# Nanobody mutations at the interface with WD repeat domain 61

Target, WD repeat domain 61 (Bilateria; possibly a single domain of the protein): MDVKLRQHANLIGTLSGHGSWVLSVDCSPDNTHFVSCSSDKTVKVWEIASKECIHTFNEHLDQVWCAKYNHNGSKVVSVSDDRTINIYDCPT

Starting binder, a 113-residue nanobody: QVQLQESGGGLVQPGGSLRLSCAASGTTFSDFIVGWYRQAPGKERELVASIVDGRYTLYAESVEGRFTISRDNVKNTLYLQMNSLKPEDTAMYYCRDFEYDSWGQGTQVTVSS

Structure prediction before any mutation:
């Protein structure tokens, strides 16, 4: 039987800006950014250090329930109730 | 890079069934998004079915309840089981792993009335 120490996490910030429910988030592979997607039909990219939204994608016609980085962070895909998948090139 | 090879297409009568396979080589299918698209003559490619984050499935309204996407990570293969086929399902079918910028050559499904 193994005993493992729990890792402790602390809140470092709260980021606001979506106009409705946030449905999914994903961190970039280098841990500098994350994407979020929402019932407000948008995908937002956030810079973790500054806690600012640096880009908003407004391309979907219905709520966006998944947004995710690819392996190396060069792309984001999003999936929506509009039955489409969008692929974005990530801004550096 | 991944190479994708679709197979299992053919000619089938309305109401029939086919199972499409997509074998991946060079790397394994990702847990990002994998899926099947189709392109009928004179139409744009449309998403038919996908597995998102390795576990959630999404289907086009026109195929929901008739098609089933699945994957076998041991065989590194993506499947599309197509039941109750209709003439409207006639198309070239392609698989895709959204982690990579490649498509396979496709497999033709023809449903003749």
């Amino acid at each position: 039987m193994d005993v493992k120490l729990r890792q402790h996490a602390n809140l470092i910030g709260t980021l606001s800006g979506h106009g409705s429910w946030v449905l999914s988030v994903d961190c970039s592979p280098d841990n500098t950014h994350f994407v979020s997607c929402s019932s407000d039909k948008t995908v937002k990219v956030w810079e973790i250090a500054s806690k600012e939204c640096i880009h908003t994608f407004n391309e979907h016609l219905d709520q966006v329930w998944c947004a995710k980085y690819n392996h190396n962070g060069s792309k984001v895909v999003s999936v929506s109730d509009d039955r489409t998948i969008n692929i974005y090139d990530c801004p550096t | 890079q991944v190479q994708l090879q679709e197979s299992g297409g053919g000619l089938v009568q309305p109401g029939g069934s086919l199972r499409l396979s997509c074998a991946a080589s060079g790397t394994t299918f990702s847990d990002f998004i994998v899926g099947w698209y189709r392109q009928a003559p004179g139409k744009e490619r449309e998403l038919v079915a996908s597995i998102v984050d390795g576990r959630y499935t999404l289907y086009a309204e026109s195929v929901e309840g008739r098609f089933t996407i699945s994957r076998d990570n041991v065989k590194n293969t993506l499947y599309l089981q197509m039941n109750s086929l209709k003439p409207e399902d006639t198309a070239m079918y392609y698989c895709r792993d959204f982690e990579y910028d490649s498509w396979g050559q496709g497999t033709q499904v023809t449903v003749s009335s």

The site consists mostly of target strands, which present hydrophobic Val77, Val79, Ile85 and Ile87 along with Trp65, Cys66, Tyr69 and positively charged Lys68, Lys75 and Arg83. A target loop adds Asn70 and His71. The nanobody approaches with all three of its variable loops (CDR1, CDR2 and CDR3) and part of its framework.

Residues are numbered sequentially along each chain, not by an antibody scheme. Each round mutates the working design, meaning the best binder so far, and is compared with it. All structures and binding effects described here are computed, and none has been measured.

## Round 1: leucine in place of Ile33 and Glu99, isoleucine in place of Thr57

Together, these three mutations are predicted to impair binding. In the starting binder, Ile33 rests on target Val77 and Ile85, Thr57 has no consistent partner, and Glu99 lies against target Asn70 and His71, hydrogen-bonding to the His71 backbone. The variant cannot be placed reliably on the target. Leucine's side chain cannot make that hydrogen bond, a plausible cost, though the three effects are not separable here.

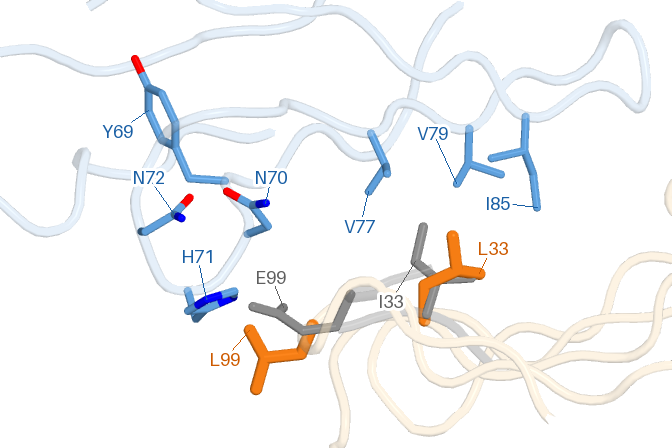
Leucine in place of Ile33 and Glu99 near target Asn70, His71, Val77 and Ile85, with old side chains gray, new ones orange and target residues blue. These views use one predicted model apiece and draw its polar contacts as dashes; a bond that most other predictions lack is treated as absent in the text.

## Round 2: phenylalanine in place of Ile33

Phenylalanine at this CDR1 position is predicted to improve binding. It keeps isoleucine's contacts with target Val77 and Ile85 and also reaches Ile87, probably because the ring covers more of the hydrophobic patch. Nearby, binder Phe32 gains target Lys75 and Val76, and binder Val52 gains Val77. This becomes the working design.

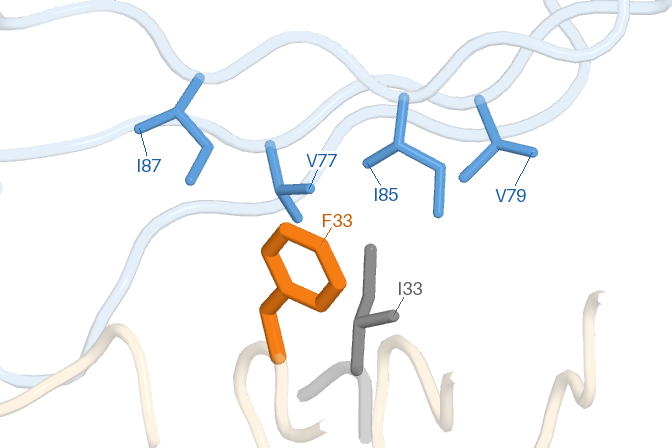
Phenylalanine in place of Ile33, with target Val77, Val79, Ile85 and Ile87.

## Round 3: leucine in place of Ser50

This CDR2 mutation gives a poorer predicted binder. Serine only grazes target Ile85, whereas leucine packs against it. However, binder Phe33 loses Ile85 and turns to target Lys68 and Val79, while binder Phe32 trades Lys75 and Val76 for Lys68. The added bulk seems to displace a neighbour that already covers this surface.

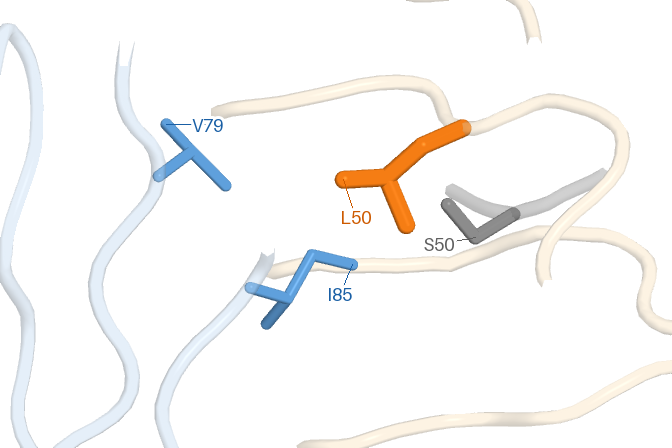
Leucine in place of Ser50, with target Val79 and Ile85.

## Round 4: aspartate in place of Glu99

Shortening this CDR3 acid by one carbon is predicted to be advantageous. Aspartate still lies against target Asn70 and His71 and keeps hydrogen bonds to His71, including its backbone. Glutamate's hydrogen bond to Asn70 disappears, but binder Tyr100 now meets His71. The shorter, less flexible side chain may let the two loops sit more snugly. Asp99 joins Phe33 in the working design.

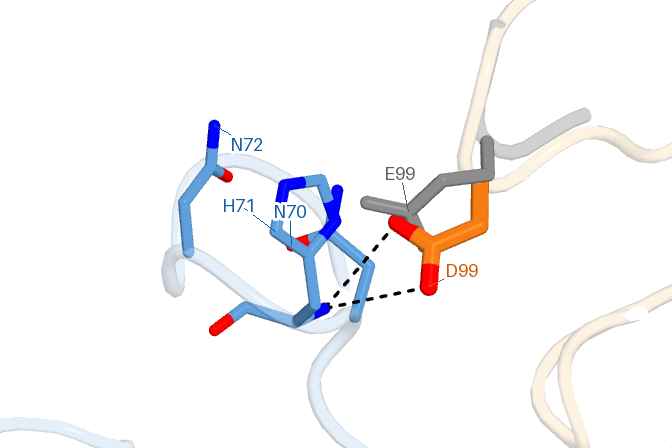
Aspartate in place of Glu99, with target Asn70, His71 and Asn72.

## Round 5: threonine in place of Val34

Threonine here in CDR1 is predicted to impair binding. Neither residue touches the target consistently, so the contacts offer no explanation. A polar hydroxyl could disturb the nanobody's own packing, but that is conjecture.

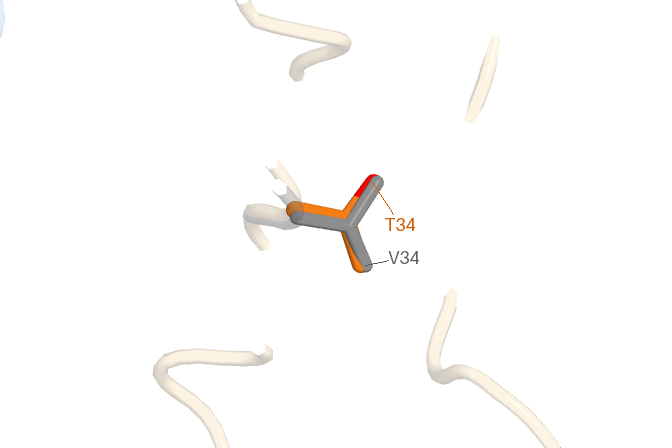
Threonine in place of Val34, with no target residue near enough to draw.

## Round 6: glutamine in place of Asp31, valine in place of Phe32, arginine in place of Ser50

The combination is predicted to be severely damaging. In the working design, Asp31 and Ser50 only brush the target, but Phe32 spans target Tyr69, Asn70, Lys75, Val76 and Val77. No dependable binding arrangement emerges for the variant. Losing the ring and putting a charge beside hydrophobic Ile85 are both possible causes.

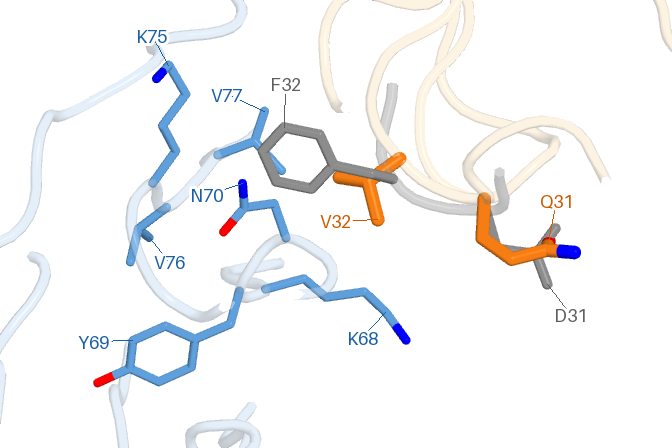
Glutamine in place of Asp31 and valine in place of Phe32, with target Lys68, Tyr69, Asn70 and Lys75 to Val77.

## Round 7: tyrosine in place of Leu58

Tyrosine at this CDR2 position makes a poorer predicted binder. Leucine touches target Val79 and Ile85, while tyrosine keeps only Ile85. Binder Tyr56 picks up Val79, but binder Phe33 loses target Val77 and binder Tyr100 loses His71. The rigid ring apparently fits less well, with effects that reach the other loops.

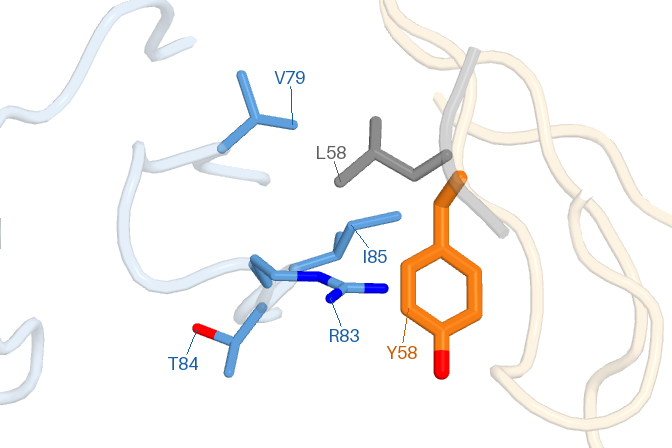
Tyrosine in place of Leu58, with target Val79, Arg83, Thr84 and Ile85.

## Round 8: valine in place of Ser50

Valine is predicted to be damaging at position 50. Like leucine, it makes firmer contact with target Ile85, and binder Phe32 again exchanges Lys75 and Val76 for Lys68. Binder Phe33 leaves target Ile87 and gains Ser78 and Val79. Even a small branched side chain appears enough to unsettle the CDR1 rings.

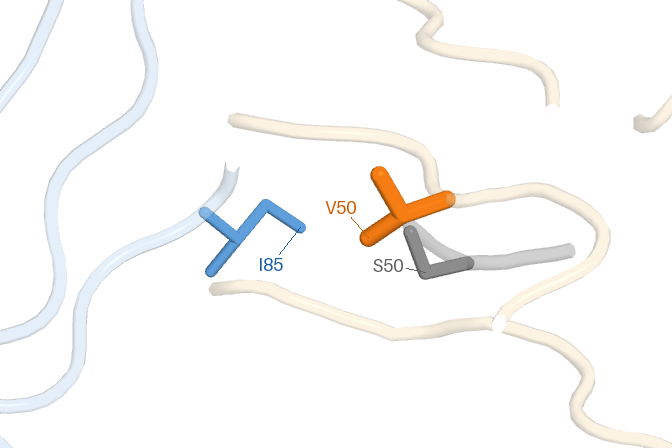
Valine in place of Ser50, with target Ile85.

## Round 9: tryptophan in place of Asp31, Phe32 and Ser50

The three tryptophans are predicted to impair binding. Trp31 finds no lasting partner, and Trp50 leans on target Ile85. Trp32 keeps most of phenylalanine's footprint, swapping target Lys75 for Lys68 and adding a hydrogen bond to the Tyr69 backbone. In CDR2, Asp53 loses target Cys66, and contact with Val79 passes from Leu58 to Tyr56. Crowding is a possible reason, but no single tryptophan can be blamed.

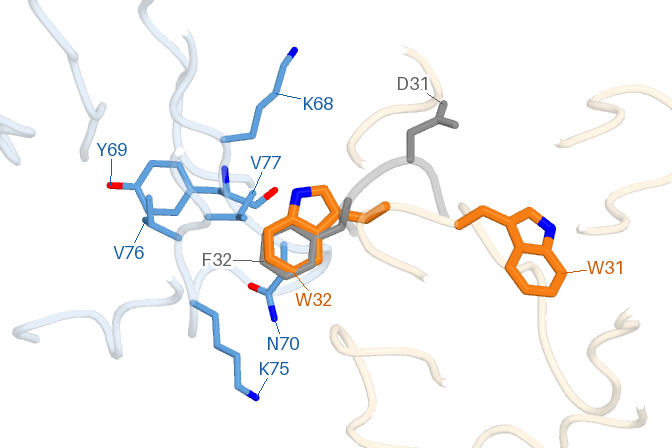
Tryptophan in place of Asp31 and Phe32, with target Lys68, Tyr69, Asn70 and Lys75 to Val77.

## Round 10: leucine in place of Asp99

On its own, this mutation is predicted to impair binding greatly. Aspartate's hydrogen bonds to target His71 are beyond a hydrocarbon side chain, and the variant has no convincing position on the target. Since the two residues are similar in shape, polarity is probably what matters. The leucine at this position may also account for the result of round 1.

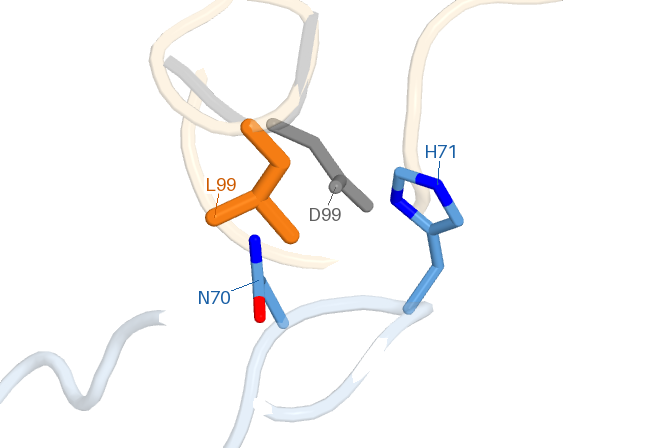
Leucine in place of Asp99, overlaid on the earlier design's pose, with target Asn70 and His71.

## Round 11: valine in place of Phe32

The result is a far poorer predicted binder. Valine is presumably too short to bridge from target Tyr69 and Asn70 to the strand carrying Val77, as the ring does, and the modelled complex becomes uncertain. This mutation alone could explain the large drop in round 6.

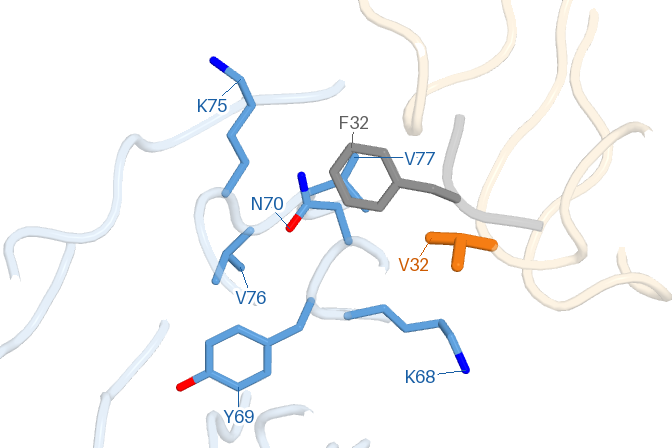
Valine in place of Phe32, with target Lys68, Tyr69, Asn70 and Lys75 to Val77.

## Round 12: isoleucine in place of Asp99

Isoleucine here is predicted to be strongly damaging. The nanobody shifts, leaving Ile99 against target Lys68, with only its backbone hydrogen-bonding to His71. Binder Phe32 loses target Tyr69, Asn70 and Lys75. New contacts, such as binder Phe33 on Val79 and Leu47 on Ile85, do not compensate. The acid seems to help hold the whole binder in register.

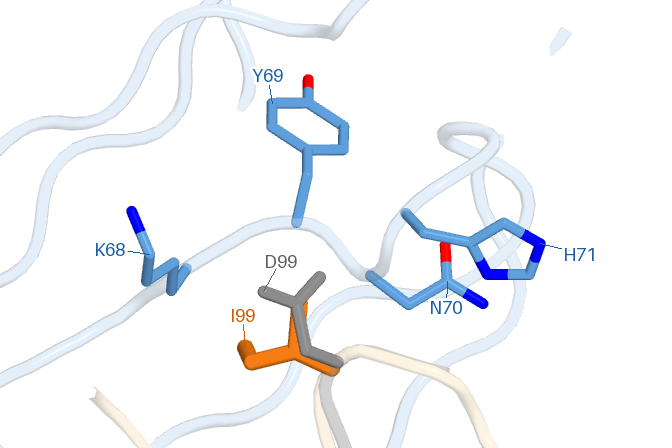
Isoleucine in place of Asp99, with the old binder overlaid on the new pose beside target Lys68 to His71.

## Round 13: tyrosine in place of Phe32, phenylalanine in place of Ser50, isoleucine in place of Phe98

This set is predicted to impair binding substantially. Tyr32 touches only target Lys68, abandoning phenylalanine's broad footprint. Phe50 settles on target Ile85, while binder Phe33 loses both Ile85 and Ile87, echoing the earlier displacements. In CDR3, Ile98 keeps target Ile87 and adds Val77, but lacks Phe98's backbone hydrogen bond to Lys75. Any of the three may contribute.

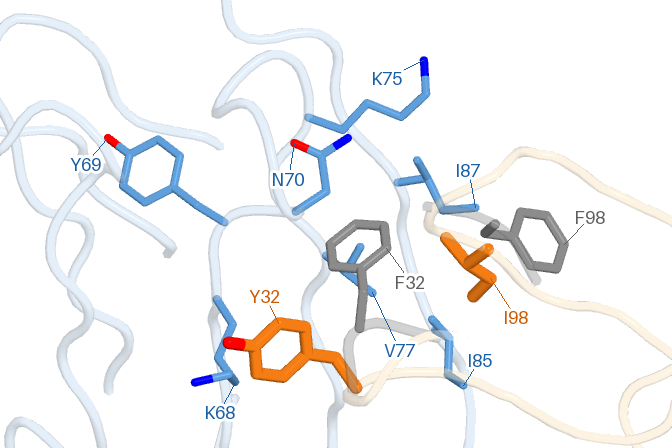
Tyrosine in place of Phe32 and isoleucine in place of Phe98, with target residues including Lys68, Lys75, Val77 and Ile87.

## Round 14: glycine in place of Asp31, tyrosine in place of Phe32, serine in place of Asp99

These mutations yield a much poorer predicted binder. Gly31, like aspartate, only skims target Lys68. Tyr32 gains Lys68 and a hydrogen bond to the Val77 backbone, but gives up Lys75 and Val76. Ser99 hardly reaches target Asn70 and His71, and binder Asp101 loses its salt bridge to Lys75. Serine may be too short to replace the acid, although it is not tested alone.

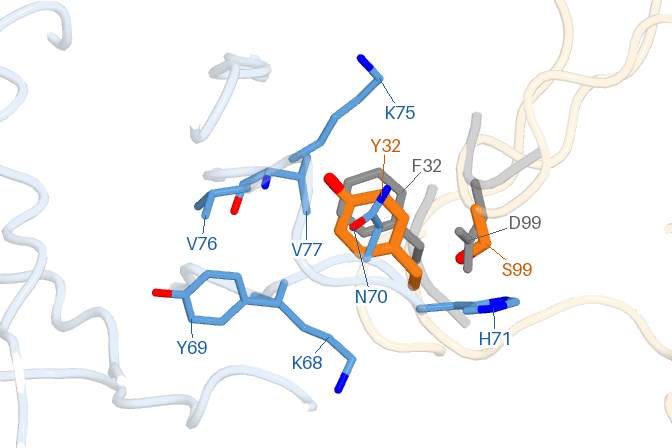
Tyrosine in place of Phe32 and serine in place of Asp99, with target Lys68 to His71 and Lys75 to Val77.

## Round 15: tryptophan in place of Asp31

Tryptophan alone at this CDR1 position is predicted to be damaging. It replaces a faint contact with target Lys68 with no stable contact at all. The binder shifts much as in round 12, pulling Phe32 off target Tyr69, Asn70 and Lys75. A peripheral residue may therefore matter through the way it positions its neighbour.

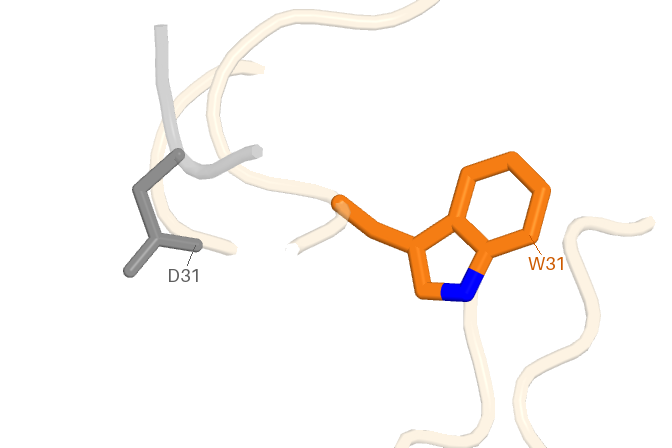
Tryptophan in place of Asp31, with the old binder overlaid on the new pose and no target residue within drawing range.

## Round 16: leucine in place of Phe33, glycine in place of Asp53, histidine in place of Arg55

Together, these mutations are predicted to improve binding. Leu33 keeps target Val77 and Ile85 but releases Ile87. Gly53 gives up aspartate's packing on target Cys66 and Lys68 and its salt bridge to Lys68. His55 just brushes Cys66, where arginine had no regular partner.

Elsewhere, binder Asp31 now packs against target Lys68, Tyr56 trades Cys66 for Val79, and Leu58 gains Arg83, while Asp101 loses its salt bridge to Lys75. The contacts do not clearly explain the gain. Glycine may let CDR2 settle differently, but no mutation can be credited individually. All three enter the working design.

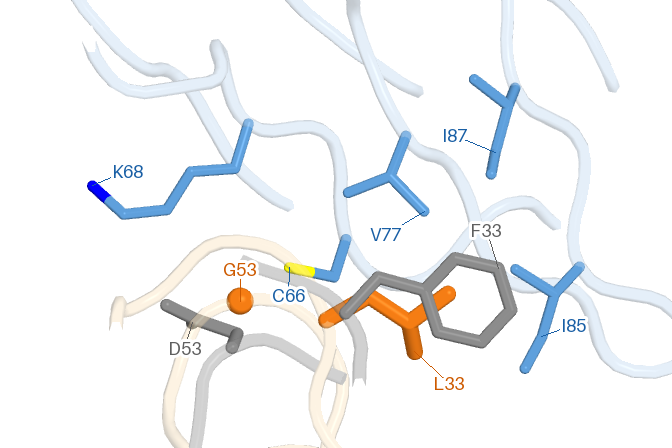
Leucine in place of Phe33 and glycine in place of Asp53, with target Cys66, Lys68, Val77, Ile85 and Ile87.

## The final design

The round 16 variant is the best overall, differing from the start by Leu33, Gly53, His55 and Asp99. It is a far better predicted binder than the starting nanobody, and its modelled interface carries moderate confidence.

Final sequence: QVQLQESGGGLVQPGGSLRLSCAASGTTFSDFLVGWYRQAPGKERELVASIVGGHYTLYAESVEGRFTISRDNVKNTLYLQMNSLKPEDTAMYYCRDFDYDSWGQGTQVTVSS

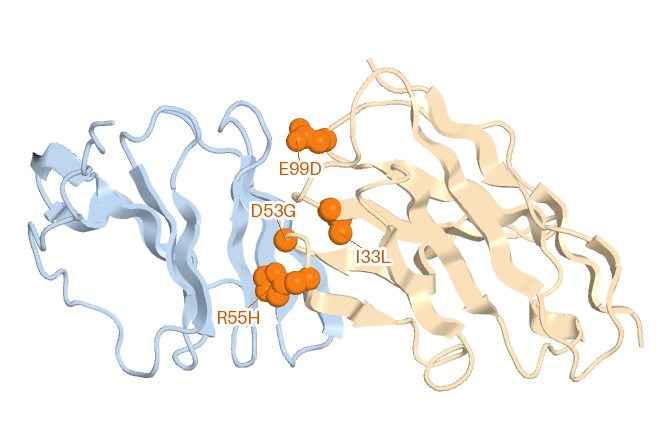
The final complex, with the target pale blue, the binder pale orange and side chains that differ from the start as orange spheres.

## What the predictions favor against this target

Two binder positions stand out. At 32, the predictions favor phenylalanine, spread across target Tyr69, Asn70 and Lys75 to Val77. Valine is very costly, while tyrosine and tryptophan appear only in combinations that fare worse. At 99, they favor an acid that hydrogen-bonds to target His71, with aspartate ahead of glutamate and both leucine and isoleucine far behind.

The target's Val77, Val79 and Ile85 patch suits hydrophobic side chains at binder positions 33, 52, 56 and 58. At 33, phenylalanine outperforms isoleucine, and leucine serves alongside Gly53 and His55. Target Arg83 is held by salt bridges from framework Glu61 and Glu64 and a backbone hydrogen bond from binder Tyr59, though these positions are never varied. The salt bridges to target Lys68 and Lys75 are absent from the best design.

Position 50 is best left as serine, since every larger residue tried there belongs to a poorer predicted binder. Tryptophan at 31, threonine at 34 and tyrosine at 58 are also disfavored. Above all, the predictions argue against added bulk that pushes binder residues 32 and 33 off their partners.